Mutating a minibinder against a TfoX C-terminal domain-containing protein

The target, a TfoX C-terminal domain-containing protein from Planctomycetota, or possibly one domain of it: MPDDCTPIAQLRNLGVACERDLNAVQIYTLGDIKELGIEKTFEVLMLGRIARGARHRNGGGTTFNAVYLYALYGAVHDIDWRAIPDVKKSRFKELTARMRKEHGS

The starting design, an 83-residue minibinder: MRRRRRRRRISRRRHRRILRFFEELYRQFKRLAERAAAAAAAAGGPPPPPPPPPPPAAGDTAAGRTLRIIQRYREDYMAFLRQ

Predicted complex (target, then binder):
């Protein structure tokens, strides 16, 4: 089990691209994700991507993919993102659907 | 012309929703940062004397750091919309 000081890219399900996005919003370690919680981490991750991407070819596009939530959950619990509990998948899909409705294309 | 008007109207509505997202997230993270700061003060007593500047990732709670970046992104987005 990774410790709370583990950098994002060293966590299961997450890589250097996700680490760049999270570092851009001042989230650097597993402990940071645990402090904020998975859903708040996802919300600020998406907000940062929107803020940086709103001026690009991909500005305002659909960036609210539930797979990010699966990946974050698995990183915190050390579980492959494909294998997270179905009840969590359903909750995360509801969250992303709401965010797309409120902020998506 | 009609297609242009529809895209412009959708864009303004989307921008208002994005700004509301910034505001809502700012409020939520302000509460998180206040709770985190109170917990750190209670656990550690008085804050230590300020050290030399640490690496950018150190020093503050994640909630506090993200609150500040949310505010920065909101300000930048507002400035972008004015252009």
């Amino acid at each position: 089990m990774p410790d709370d000081c583990t950098p994002i890219a060293q966590l299961r399900n997450l890589g250097v691209a996700c680490e760049r996005d999270l570092n851009a919003v001042q989230i650097y370690t597993l402990g940071d994700i645990k402090e904020l919680g998975i859903e708040k981490t996802f919300e600020v991750l998406m907000l940062g991507r929107i803020a940086r991407g709103a001026r690009h070819r991909n500005g305002g596009g659909t960036t609210f993919n539930a797979v990010y939530l699966y990946a974050l959950y698995g990183a915190v619990h050390d579980i492959d993102w494909r294998a997270i509990p179905d009840v969590k998948k359903s909750r995360f899909k509801e969250l992303t659907a709401r965010m797309r409705k409120e902020h998506g294309s | 012309m009609r297609r242009r008007r529809r895209r412009r109207r959708i864009s303004r509505r989307r921008h208002r929703r994005i700004l509301r997202f910034f505001e809502e997230l700012y409020r939520q993270f302000k509460r998180l940062a206040e709770r985190a700061a109170a917990a750190a003060a209670a656990a550690g007593g008085p804050p230590p004397p300020p050290p030399p500047p640490p690496p950018p990732a150190a020093g503050d709670t994640a909630a506090g750091r993200t609150l500040r970046i949310i505010q920065r992104y909101r300000e930048d987005y507002m400035a972008f919309l004015r252009q």

The site is mostly helical. The target's V44, L47, I50 and A51 form a nonpolar patch, with its charged D32, E35, K40, E43 and R55 nearby, and the binder lays two helices against this surface. Every structure and outcome here expresses a computational prediction, and none is a laboratory measurement. Each step mutates the current lead, which at first is the starting design.

Step 1 changes T to V at position 61 and R to Y at position 65. Predicted binding is far weaker than in the current lead, which stays. Binder T61 only grazes target E35, but R65 forms a salt bridge with target D32, hydrogen-bonds to the Q26 backbone and rests against Q26 and Y28. The variant cannot be placed reliably. Tyrosine cannot supply the salt bridge, a plausible cause, though the mutations are not tested separately.

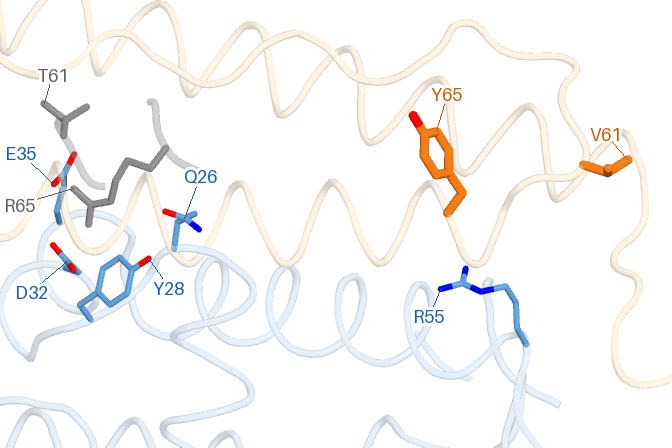
R to Y at 65 and T to V at 61, overlaid on the earlier pose near target Q26, D32 and E35, with old side chains gray, new ones orange and target residues blue. Each close-up shows one of several predicted models, with close polar atoms joined by dashes; the description keeps to bonds found in a majority of the models.

Step 2 introduces F to K at position 21 and L to A at position 25. This variant is predicted to fall far short of the current lead and is dropped. Binder F21 lies against target L47, I50, M99 and H103, and binder L25 against E43, V44 and L47. No dependable pose emerges, presumably because a charged side chain and a very short one cover this largely nonpolar surface poorly.

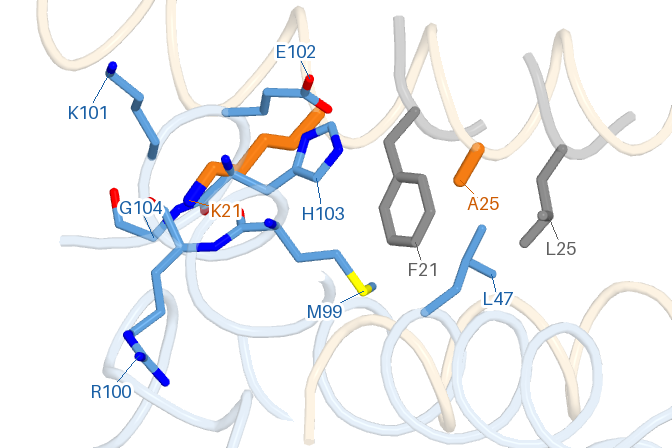
F to K at 21 and L to A at 25, overlaid on the earlier pose near target L47, M99 and H103.

Step 3 pairs T to M at position 61 with Y to W at position 73. The predicted consequence is a loss of binding, so neither is kept. Binder Y73 sits against target L47, G48 and A51 and hydrogen-bonds to R52 and the A24 backbone. Tryptophan may be too bulky here, but the variant's placement is too uncertain to tell.

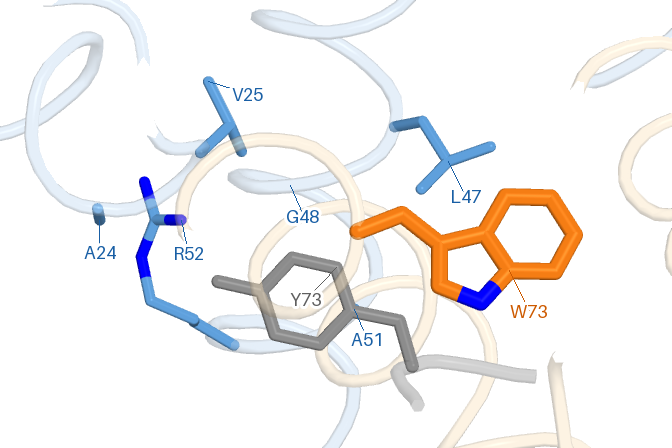
Y to W at 73, overlaid on the earlier pose near target A24, L47, A51 and R52.

Carrying T to S at position 61 and T to V at position 66, the step 4 variant is predicted to bind far better and becomes the current lead. Binder S61 only brushes target E35, as threonine did. Binder V66 keeps the contact with target I27 and adds V44, although binder L25 loses target V44 and binder R65 loses target Y28. Valine has a methyl where threonine has a hydroxyl, which probably suits these nonpolar neighbors, but the serine may also contribute.

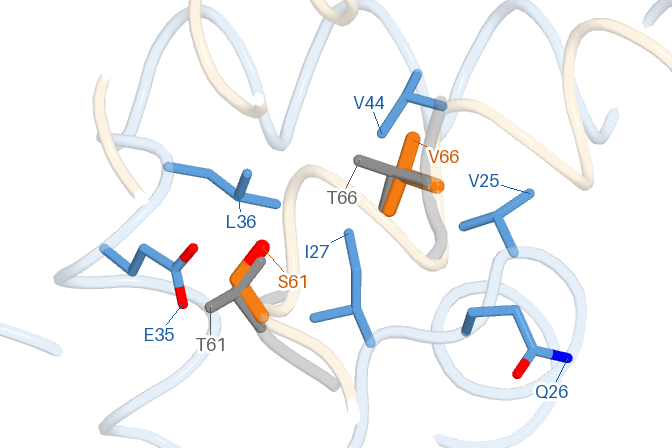
T to V at 66 and T to S at 61, with target I27, E35 and V44.

Step 5 changes I to W at position 69 and Y to L at position 73. The computed outcome is an improvement, and both are carried forward. Binder W69 retains isoleucine's contacts with target V25 and Q26, reaches V44 and G48, and takes over the hydrogen bond to the A24 backbone from binder Y73. The smaller L73 touches target L47 and A51, where tyrosine touched G48 and A51. The mutations may cooperate, one making room for the other.

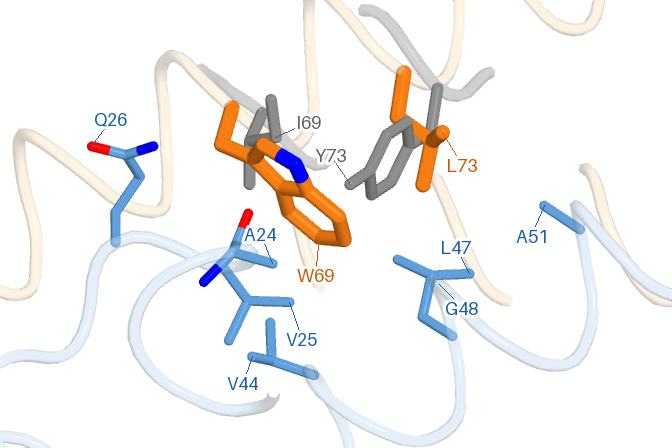
I to W at 69 and Y to L at 73, with target A24, V44, L47 and G48.

Step 6 assesses F to L at position 21 and F to A at position 80. The variant is expected to bind less strongly and is set aside. Binder L21 keeps target L47 and H103 but loses E43, I50 and M99, while position 80 still touches target R55. Reduced coverage at 21 is a likely cause, though shrinking 80 may matter too.

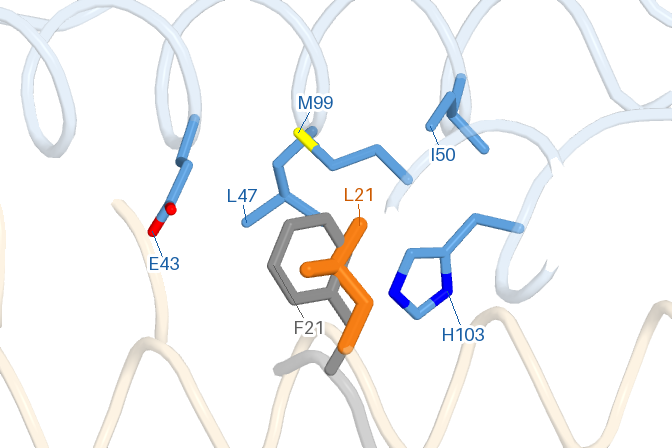
F to L at 21, with target L47, I50, M99 and H103.

With R to E at position 17 and Y to R at position 77, in step 7, modelled binding is far weaker, and the current lead stands. Binder position 17 makes only glancing contact before and after. Binder Y77 lies along target A51, A54 and R55, whereas arginine offers just a hydrogen bond to the A51 backbone. Target R55 also loses binder F80 and ends up near the like charge of binder R14, so lost packing and repulsion may both contribute.

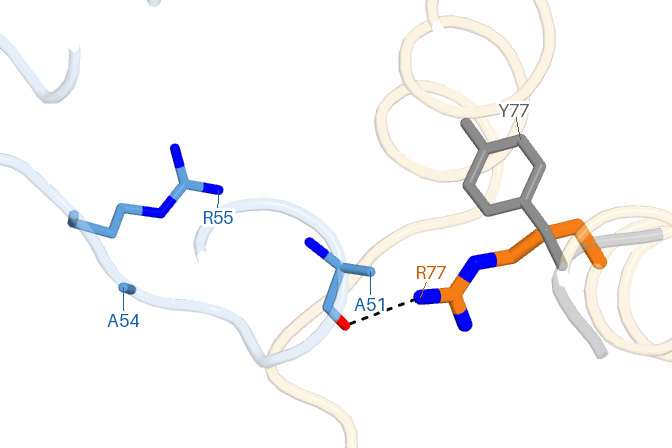
Y to R at 77, with target A51, A54 and R55.

Step 8 introduces L to M at position 25 and Q to Y at position 28. This variant is predicted to outperform the current lead and replaces it. Binder M25 touches target E43, V44 and L47, as leucine does in the step 5 design, and also reaches K40. Binder Y28 gives up glutamine's hydrogen bond to target K40 but still rests against it. Flexible methionine and a flat ring may together cover the lysine's hydrocarbon stem better.

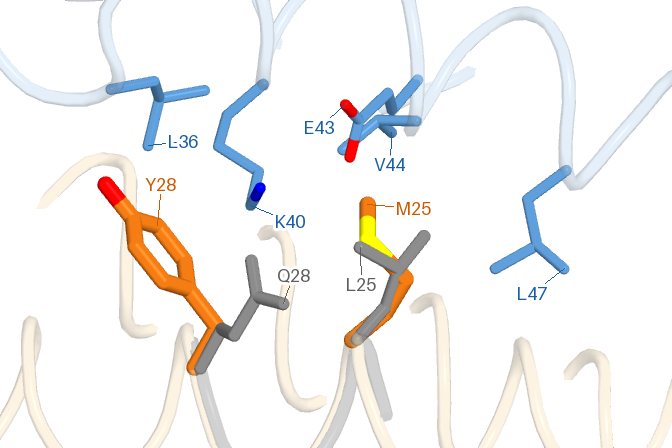
L to M at 25 and Q to Y at 28, with target K40, E43, V44 and L47.

Step 9 combines I to K at position 70 with Y to E at position 77. The result is a large predicted loss, and both are discarded. In the current lead, I70 meets target L47, and Y77 covers target A51, A54 and R55. The variant has no reliable pose. Although glutamate could in principle pair with target R55, placing charges on these nonpolar contacts probably costs more.

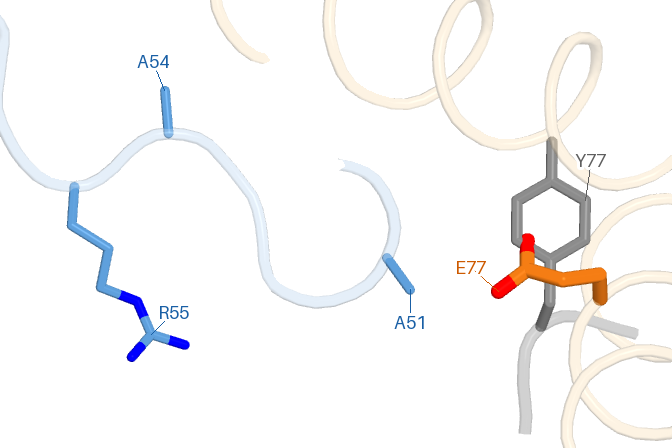
Y to E at 77, with target A51, A54 and R55.

Carrying R to Y at position 6 and P to E at position 53, the step 10 variant is predicted to bind much like the current lead, which is retained. Neither position touches the target consistently, before or after, which fits the outcome. Binder Y77 loses contact with target A51 and R55 at no evident cost.

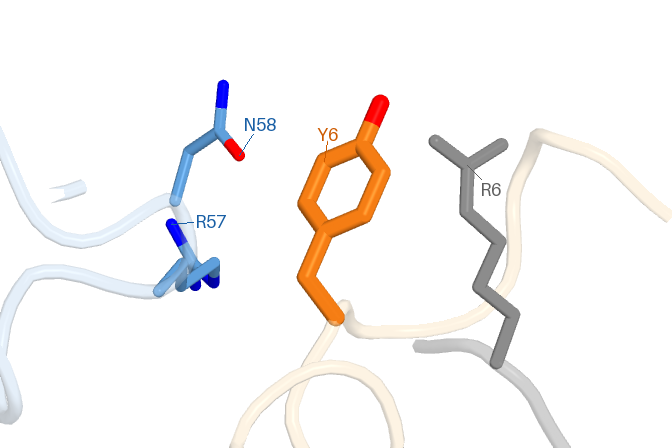
R to Y at 6 near target R57 and N58, with the old binder overlaid on the new pose.

Step 11 repeats R to Y at position 6, now with A to Q at position 36. Computed binding is essentially unchanged, and neither is kept. Binder Y6 again finds no steady partner. Binder Q36 hydrogen-bonds to target E35, which alanine only grazed, but binder L32 loses target L36 and binder W69 loses its bond to target A24. These changes may cancel.

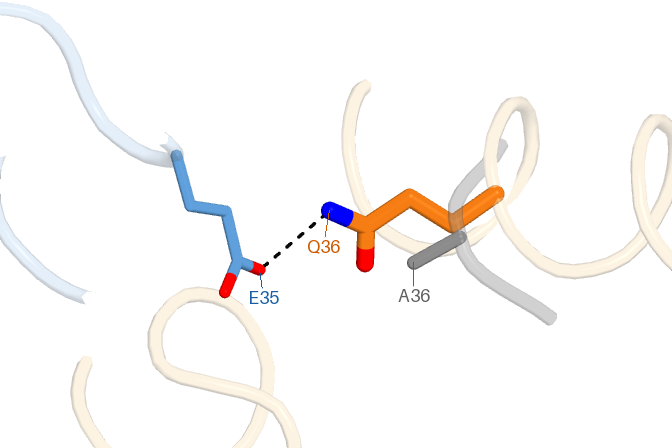
A to Q at 36, with target E35.

Step 12 tests L to K at position 32 and A to E at position 57. The variant is expected to bind about as strongly as the current lead and is not adopted. Binder K32 preserves the contact with target L36 and adds packing and a backbone hydrogen bond at E35. Binder E57 newly reaches target Y28, while binder R17 slips off target E102. Extra contacts at the rim seem to bring little net benefit.

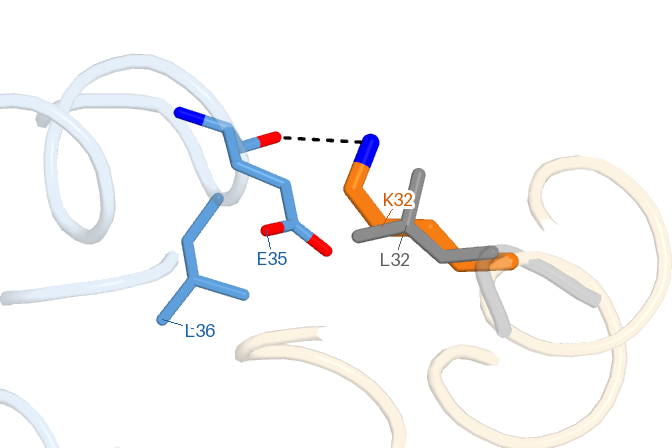
L to K at 32, with target E35 and L36.

With F to M at position 21 and A to G at position 63, in step 13, predicted binding is about as strong as in the current lead, which stays. Binder M21 keeps target E43, L47, I50 and H103, losing only M99, so methionine appears to mimic the ring's reach better than leucine. Binder position 63 bonds to target E35 through its backbone, which glycine does too.

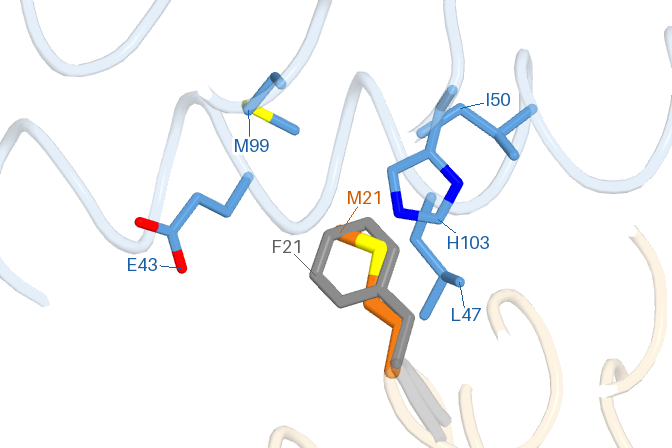
F to M at 21, with target E43, L47, I50, M99 and H103.

Step 14 introduces F to E at position 21 and M to E at position 25. The variant is predicted to trail the current lead by far and is dropped. Binder E21 hydrogen-bonds to target H103, and binder E25 forms a salt bridge with target K40. Yet most of the earlier packing disappears, and the new carboxylates sit near target E102 and E43. The polar gains probably cannot repay the repulsion and lost nonpolar burial.

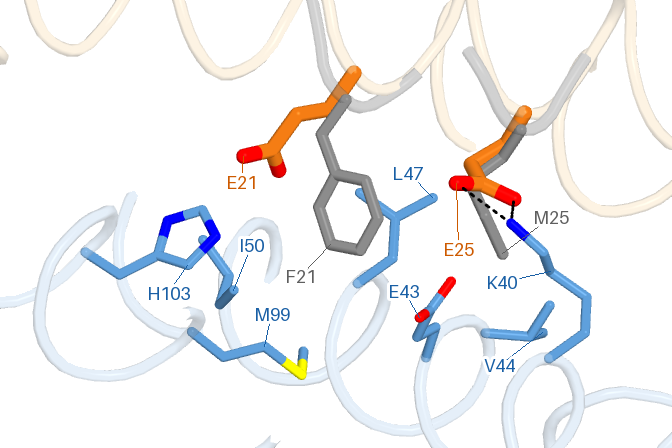
F to E at 21 and M to E at 25, with target K40, E43, L47 and H103.

Step 15 pairs F to E at position 29 with A to H at position 36. The modelled consequence is a large loss, and neither is retained. Binder F29 rests on target L36 and V44, and the variant cannot be positioned with confidence. Since binder position 36 scarcely meets the target and accepted glutamine, a charge at 29 is the likelier cause.

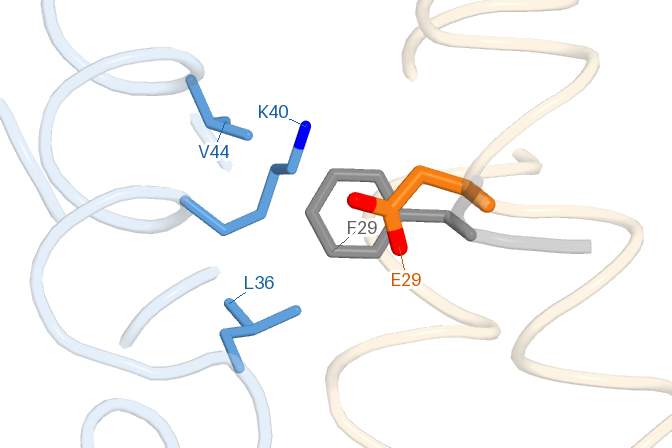
F to E at 29, with target L36, K40 and V44.

Carrying F to R at position 22 and A to R at position 62, the step 16 variant is predicted to bind far worse and is set aside. Binder F22 covers target L47 and A51, while binder A62 nestles against D32 and L36 with its backbone bonded to E35. No trustworthy pose results. Arginine may be too polar for the first site, too large for the second, or both.

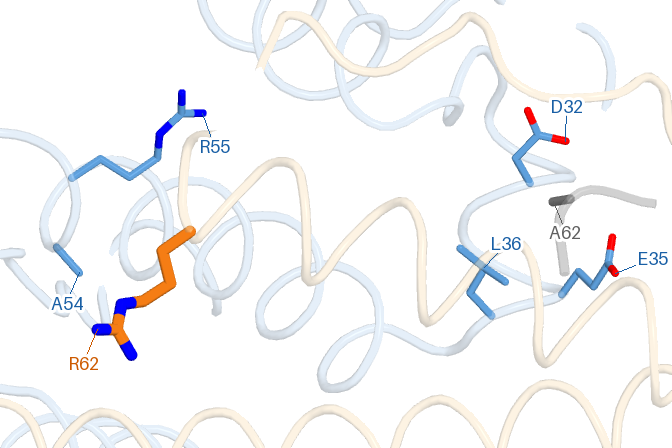
A to R at 62, overlaid on the earlier pose near target D32, E35 and L36.

Step 17 changes I to L at position 18 and Y to R at position 28. The computed outcome is a steep decline, so the current lead remains. Binder I18 presses on target I50, which leucine merely skims. Binder R28 gains a salt bridge with target E43 but brings positive charge beside K40, where tyrosine had packed. Binder R14, F21 and F22 also lose contacts, suggesting that both shape and charge disturb the first helix's fit.

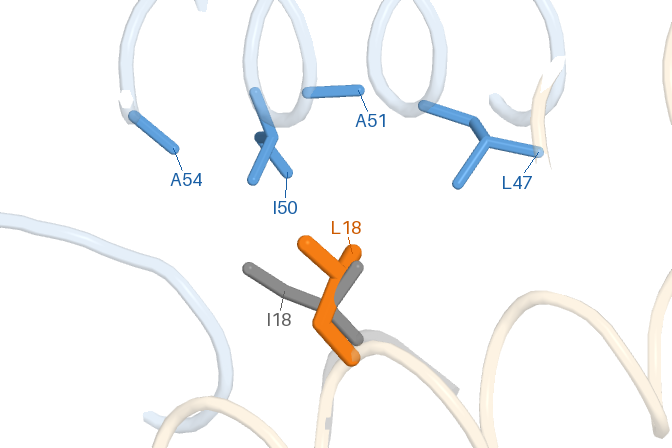
I to L at 18, with target L47, I50 and A51.

Step 18 assesses A to Y at position 62 and L to E at position 73. The variant is expected to bind far less strongly and is discarded. Its placement is uncertain, but tyrosine may crowd alanine's close fit against target D32, E35 and L36, and glutamate would put a charge where leucine meets target L47 and A51.

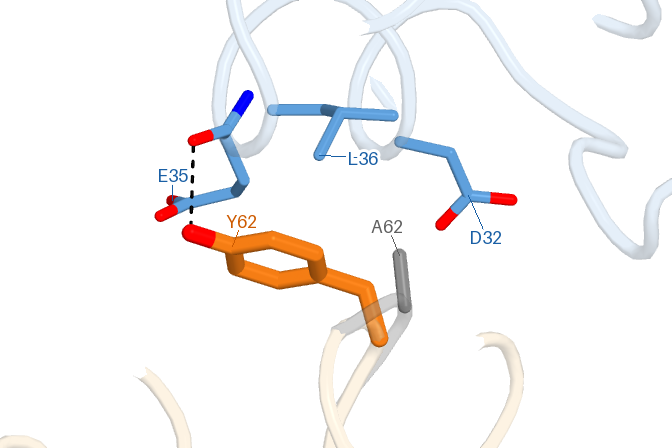
A to Y at 62, with target D32, E35 and L36.

The best design is the one from step 8. It carries the new residues M25, Y28, S61, V66, W69 and L73, has a confidently modelled interface, and is predicted to bind far better than the start.

Its sequence: MRRRRRRRRISRRRHRRILRFFEEMYRYFKRLAERAAAAAAAAGGPPPPPPPPPPPAAGDSAAGRVLRWIQRLREDYMAFLRQ

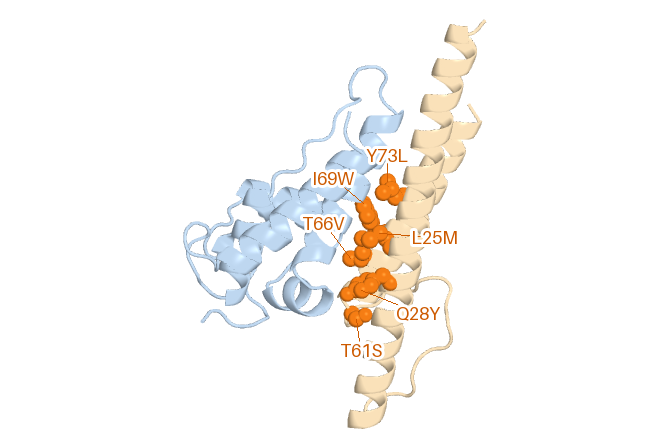
The final complex, with the target pale blue, the binder pale orange and side chains that differ from the start as orange spheres.

Against this target, the predictions favor broad nonpolar coverage of the patch around its V44 and L47. On the binder's first helix, that means I18, F22 and F29, phenylalanine or methionine at 21, and M25 together with Y28. On the second, it means a small residue at 62, R65 to pair with target D32, valine at 66, W69 together with L73, nonpolar I70 and aromatic Y77. Because the mutations come in pairs, these individual preferences remain inferences. The predictions disfavor charges in place of the central nonpolar contacts, bulk at binder position 62 and positive charge beside target K40, and they show little reward for extra hydrogen bonds at the rim.